# Mutating a minibinder against ketosteroid isomerase

Target, ketosteroid isomerase: MDAQDNKRLVLEGYRLFQSGDIPGMLAYAHDDAEWIGPDADAVPFAGSFHGKAEVGRFFSELLTAMHPTRFVIKDVIAENDKVVVLGEAMWMVRATGHTYDSQWVHVFTMRDDKFIRVDSLYDTASAERAFRPDRPDLTAAASALRH

Starting binder: SEARRRAEELARRLEEVAGDPEAAEALLEELLEVAEELRDDEELLEFLEEQAFEVLREVEDDPEKRDIYRGIVEVFVDALDELRARLREARQ

Here is the predicted structure of the unmutated complex.
Amino acid sequence: MDAQDNKRLVLEGYRLFQSGDIPGMLAYAHDDAEWIGPDADAVPFAGSFHGKAEVGRFFSELLTAMHPTRFVIKDVIAENDKVVVLGEAMWMVRATGHTYDSQWVHVFTMRDDKFIRVDSLYDTASAERAFRPDRPDLTAAASALRH
Amino acid sequence: SEARRRAEELARRLEEVAGDPEAAEALLEELLEVAEELRDDEELLEFLEEQAFEVLREVEDDPEKRDIYRGIVEVFVDALDELRARLREARQ
Repeated sequence: MDAQDNKRLVLEGYRLFQSGDIPGMLAYAHDDAEWIGPDADAVPFAGSFHGKAEVGRFFSELLTAMHPTRFVIKDVIAENDKVVVLGEAMWMVRATGHTYDSQWVHVFTMRDDKFIRVDSLYDTASAERAFRPDRPDLTAAASALRH
Repeated sequence: SEARRRAEELARRLEEVAGDPEAAEALLEELLEVAEELRDDEELLEFLEEQAFEVLREVEDDPEKRDIYRGIVEVFVDALDELRARLREARQ
């Protein structure tokens, strides 16, 4: 599979994601696919997910926790078995009502017309702030500081 | 189209009512009616979502208002998601 074919497959996966077709997008994931994301406090889809079923859970957790808009691919670079995608999105966190903008980068490793790994990077500081409850009760905050 | 122009006009008015949740809710309900007419226009649906999210951004620093607007905006964006899901089913 050449780099241009890999780029096309990745872009089709994003189109399916943006249309809400998560099962269609997951058809492009290898059974042993990994989604490797950063740790982030209070963010329910943080960390890493191993295997297609867990990758599906990542997307389920993400869409349950947040509503996306302005999801934009800014640049795509493909070479060998890698596709690097740079993008932006605005998110609304359902539980808190906060919105945040995030630049993100996904590094896809492709094999046999499917991704076997995605390394995900995004603005974890903005996500953590958006997921924190509003101005915590000063009593609750004081208790947390005391341990 | 007339529906598209109406949607854009209603969205502009939404900025004017950021301090009045009842007025904002009424405008979003009108936008839902327009969205039902324009469900095949995905660019317009995205624009409407962005306008609803902008309401939340305008009250970001006021937790009481944000709680009220979160409920209103969530109903609106969930309705848009339902429209998108039905469109996807119809195309299959």

Every structure and binding outcome below was predicted by computation, not measured.

## E to I at position 46, E to Q at 49, E to D at 54, R to K at 70

In the starting binder, our first reference, E46 hydrogen-bonded to target R70's backbone, E49 touched target H67, and E54 had no steady partner. Binder R70 bonded to target A95's backbone and lay against target T96 and G97.

Our model estimated that these mutations boosted binding, so the mutant became the reference. I46 and D54 made no steady contact, and Q49 grazed target H67. K70 and the unchanged binder R84 bonded to the backbones of target R94 and Q18, respectively, perhaps outweighing the losses.

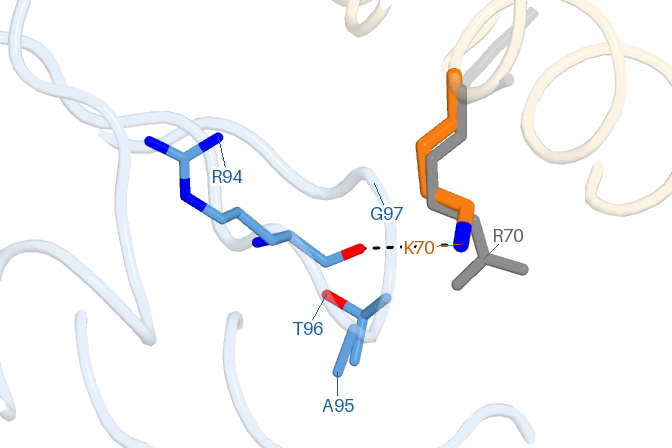
R to K at position 70 near target R94, A95 and G97, with the old side chain gray, the new orange and target residues blue. In every panel, a dashed line is a polar contact in that particular model; the text follows the consensus of the predictions, so the two can differ.

## E to N at position 50, E to A at 60, V to T at 77, D to I at 78

Binder E50 and V77 touched target R70 and H67, respectively. E60 hydrogen-bonded to target H98, and D78 formed a salt bridge with target R94.

Against the reference, this mutant likely lost heavily on binding. It could not be placed reliably, possibly because two polar links were removed together.

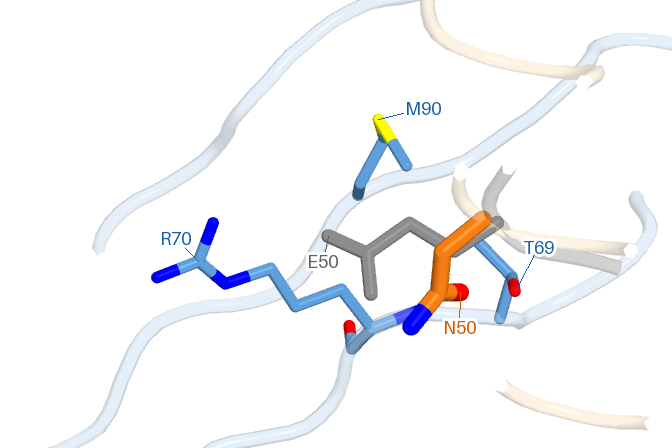
E to N at position 50, overlaid on the reference pose, near target T69, R70 and M90.

## E to A at position 42, F to L at 53, E to K at 60, R to A at 88

Binder F53 rested on target H67, T69 and M92. E42 grazed target S19, E60 bonded to target H98, and R88 touched target D21.

Engineered into the reference, these mutations were predicted to loosen binding greatly. No dependable complex emerged, leaving the lost ring and the charge reversal as plausible causes.

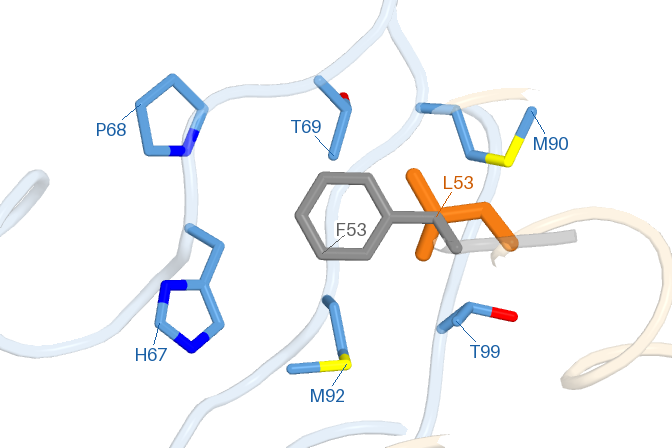
F to L at position 53 near target H67, T69 and M92.

## F to L at position 53, R to K at 88

Binder F53, on helix 3, covered target H67, T69 and M92, while R88, on helix 4, met target D21.

Versus the reference, this mutant was predicted to be the weaker binder, and its placement was uncertain. Lysine kept the charge and leucine the hydrophobicity, suggesting that shape mattered, perhaps that of the broad aromatic ring.

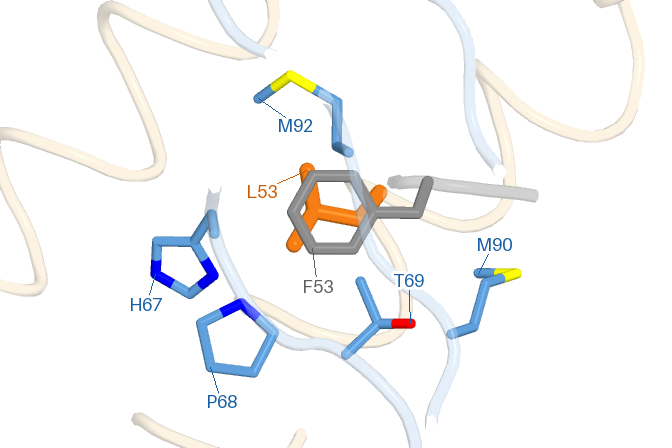
F to L at position 53 beside target T69, M90 and M92.

## R to E at position 57, R to A at 88

Binder R57 lay against target M90 and paired with target D101. R88 touched target D21.

These mutations, when placed in the reference, left predicted binding about where it was, and were not kept. E57 only brushed target T99 and A88 had no steady partner, so neither arginine seemed essential here.

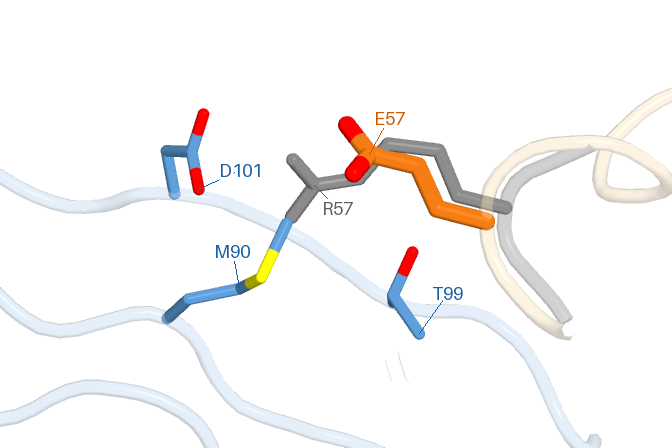
R to E at position 57 near target M90, T99 and D101.

## E to K at position 50, D to E at 54, K to N at 70, R to G at 84

Binder E50 touched target R70, while D54 lacked a steady partner. K70 and R84 bonded to the backbones of target R94 and Q18.

This mutant was worth a look because it sharply impaired predicted binding. Its position was unresolved, but K50 may have repelled target R70, and the shorter residues may have forfeited both backbone bonds.

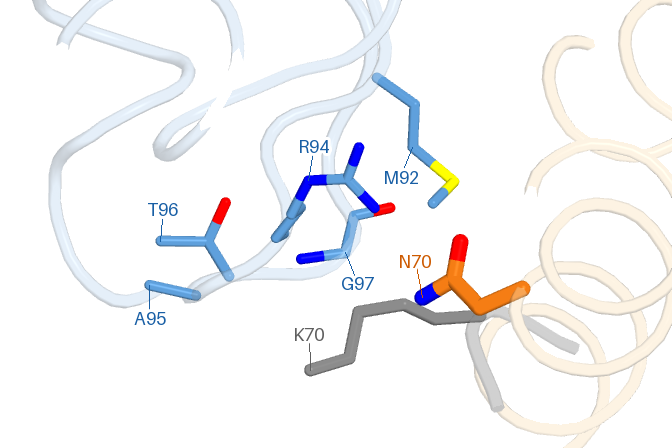
K to N at position 70 near target M92, R94 and G97.

## E to S at position 42, F to A at 53, K to Y at 70, E to W at 74

Binder F53 and E74 both touched target M92, K70 met target R94 and G97, and E42 skimmed target S19.

Our model estimated that the mutations greatly diminished binding, and it found no convincing fit. Alanine may have left a hollow while the new aromatics crowded the adjacent surface.

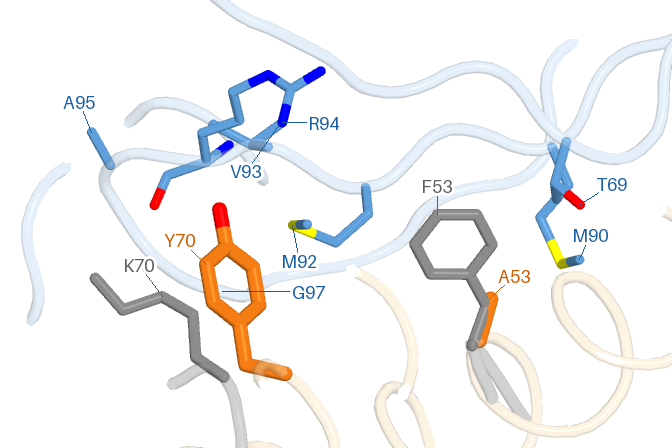
K to Y at position 70 and F to A at 53, overlaid on the reference pose, near target T69, M92 and R94.

## E to F at position 50, K to T at 70, D to W at 81, R to D at 88

Binder E50 touched target R70, and R88 touched target D21. K70 hydrogen-bonded to target R94's backbone, and D81 to target H67.

Against the reference, this mutant lost badly on predicted binding and had no reliable placement. Lost hydrogen bonds, or an acid facing target D21, could have contributed.

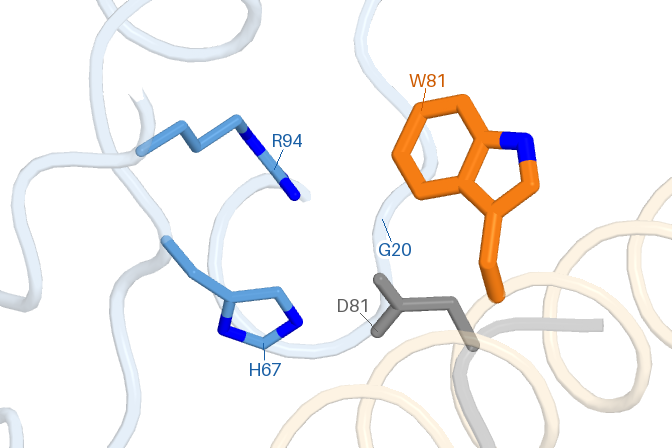
D to W at position 81, overlaid on the reference pose, near target G20, H67 and R94.

## E to Q at position 74, D to G at 78

Binder E74 leaned on target M92, and D78 paired with target R94.

Built into the reference, these mutations loosened modelled binding severely, leaving the complex ill-defined. Removing two acids may have reduced attraction to target R94, and flexible glycine may have destabilized helix 4.

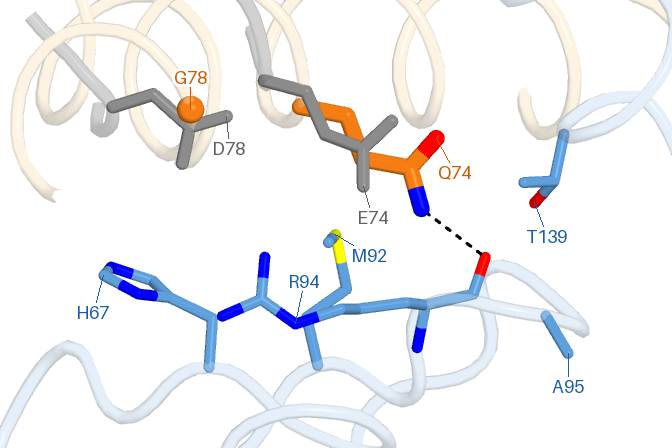
E to Q at position 74 and D to G at 78 near target H67, M92 and R94.

## E to L at position 42, R to M at 57, E to R at 60, V to L at 77

Binder E42 grazed target S19, R57 paired with target D101, E60 bonded to target H98, and V77 touched target H67.

Versus the reference, this mutant was expected to be a far weaker binder. With no trustworthy structure, the contacts could not explain why.

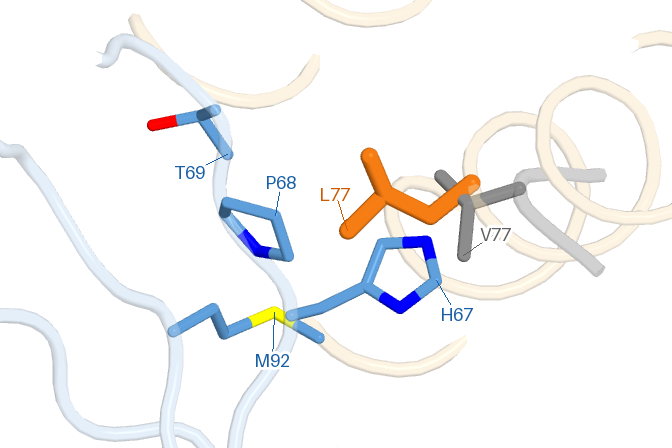
V to L at position 77 near target H67, T69 and M92.

## E to A at positions 50 and 60, R to K at 66, K to P at 70

Binder E50 and E60 met target R70 and H98. R66 and K70 bonded to the backbones of target T96 and R94, and R66 also paired with target D134.

Placed in the reference, these mutations shifted predicted binding very unfavorably, and no clear arrangement emerged. Proline, lacking a backbone hydrogen-bond donor, may have disrupted helix 4.

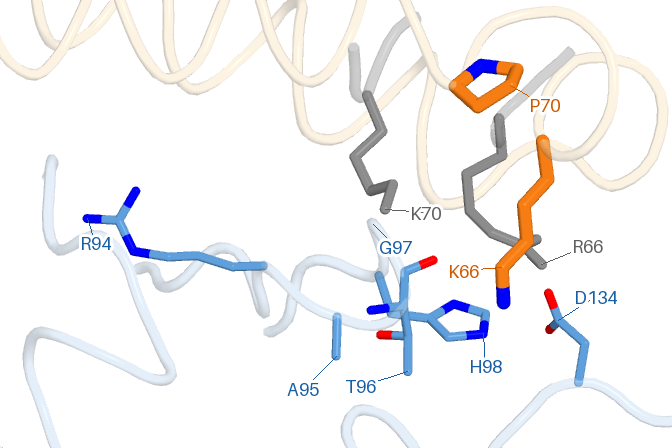
R to K at position 66 and K to P at 70, overlaid on the reference pose, near target R94, T96 and D134.

## F to I at position 53, E to I at 60, R to K at 66, R to Y at 84

Binder F53 covered target H67, T69 and M92. E60, R66 and R84 hydrogen-bonded to target H98, T96 and Q18, respectively.

This mutant merited a look because it strongly impaired computed binding. Its placement was doubtful, perhaps because isoleucine could replace neither an aromatic face nor a polar bond.

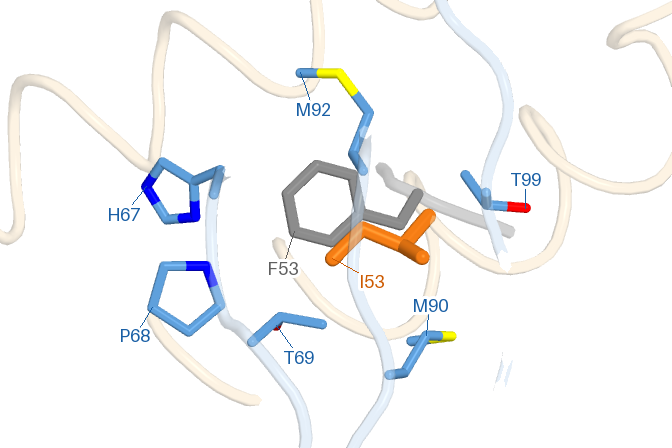
F to I at position 53, overlaid on the reference pose, near target H67, T69 and M92.

## K to L at position 65, E to D at 74

Binder K65 had no steady target contact, while E74, also on helix 4, rested on target M92.

Our model estimated that this pair greatly boosted binding, and the mutant became the reference. L65 remained unengaged, and D74 only brushed target H67 and M92. Binder Q49 gained a hydrogen bond to target T69, E50 also reached that residue, and F53 reached target W91. F53 and D81 both released target H67. The shorter acid may have let the helices resettle while keeping their charge, though neither mutation was tested alone.

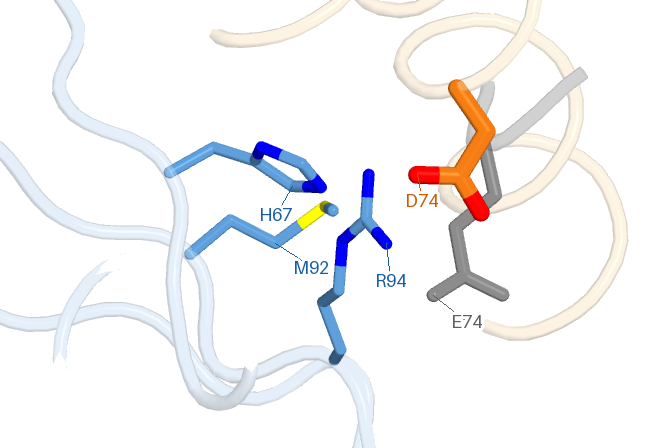
E to D at position 74 near target H67, M92 and R94.

## P to Y at position 21, L to A at 32, L to F at 38, E to Q at 60

Binder P21, L32 and L38, on helix 2, made no steady target contact. Loop residue E60 hydrogen-bonded to target H98 and T99.

Against the reference, this mutant won on predicted binding and replaced it. The helix 2 substitutes remained unengaged, while Q60 bonded to the backbones of target G97 and T99. An amide both donates and accepts hydrogen bonds, which plausibly suited exposed backbone, although the other mutations may have helped indirectly.

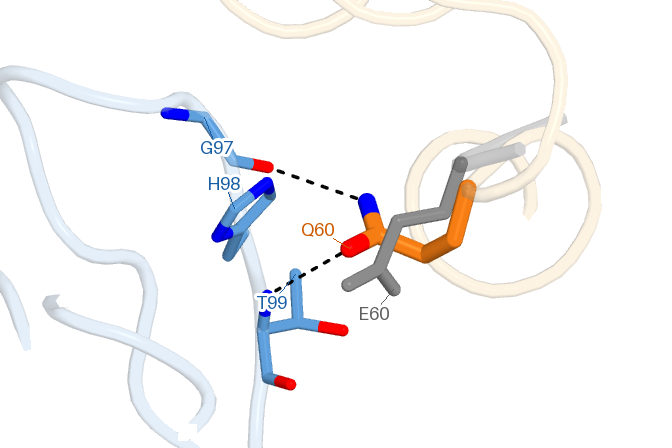
E to Q at position 60 near target G97, H98 and T99.

## F to A at position 53, Q to E at 60, K to R at 70, E to D at 82

Binder F53 now spanned target T69, M90, W91, M92 and T99. Q60 bonded to target G97 and T99, K70 bonded to target R94, and E82 had no steady partner.

Engineered into the reference, these mutations were predicted to loosen binding greatly. A53 retained only target T69, which binder E50 no longer touched. E60 and binder R70 still made hydrogen bonds to the target, so lost aromatic packing seemed the likeliest cause.

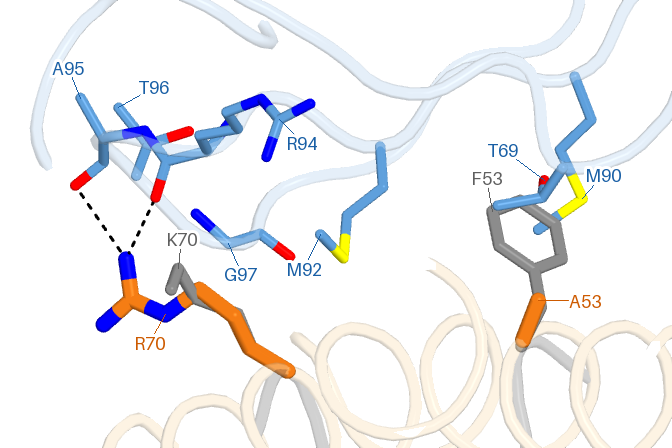
K to R at position 70 and F to A at 53 near target T69, M92 and R94.

## L to F at position 56, R to E at 57, R to Y at 66, D to Q at 74

Binder L56 touched target M92 and T99, and D74 grazed target M92 and R94. R57 and R66 formed salt bridges with target D101 and D134.

Versus the reference, this mutant was predicted to be much the weaker binder and could not be positioned confidently. Losing both bridges, or crowding at position 56, may have been responsible.

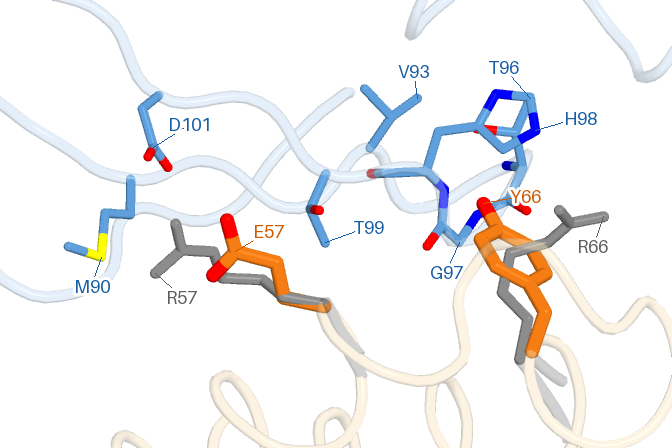
R to E at position 57 and R to Y at 66, overlaid on the reference pose, near target G97, H98 and D101.

## R to E at position 57, V to L at 77

Binder R57 touched target M90 and paired with target D101, but sat near the like-charged target R70. V77 rested on target H67.

Placed in the reference, these mutations shifted predicted binding unfavorably. E57 touched target T99 and faced the negative target D101, L77 kept target H67, and binder E50 lost target T69. Because E57 had been tolerated alongside A88 earlier, the cause may have been leucine's bulk, or repulsion specific to the resettled interface.

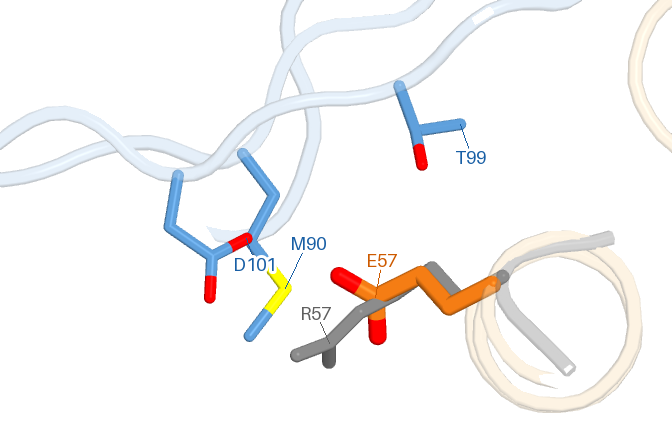
R to E at position 57 beside target M90, T99 and D101.

## The resulting design and the target's preferences

The best design, predicted to bind far better than the start, combined the three retained sets: I46, Q49, D54 and K70; L65 and D74; and Y21, A32, F38 and Q60.

Final binder: SEARRRAEELARRLEEVAGDYEAAEALLEELAEVAEEFRDDEELLIFLQEQAFDVLREVQDDPELRDIYKGIVDVFVDALDELRARLREARQ

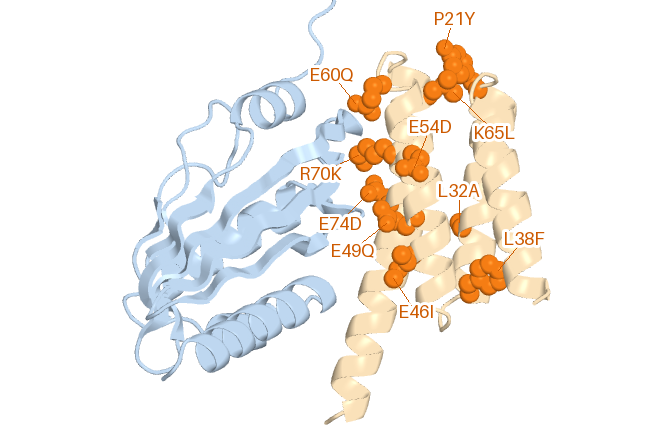
The final complex, with the target pale blue, the binder pale orange and mutated side chains as orange spheres.

The predictions favored a hydrophobic center, with aromatic binder F53 on the target strands around T69, M90 and M92. Binder L56 and V73 added packing against target M92, as did the compact V77 against target H67.

Around this center, they favored polar side chains able to reach target backbone, namely binder Q60, R66 and K70 along target R94 to T99. Binder Q49 bonded to target T69, and binder D54, R57 and R66 complemented the charges of target R70, D101 and D134, though R57 appeared replaceable in one setting. A short acid suited binder position 74, at least alongside L65.

The predictions disfavored every mutant that replaced binder F53, E50, R66, V77 or D78, or put glycine or proline in helix 4. Since mutations always came in groups, these warnings applied to combinations, and blame for any single residue remained an inference.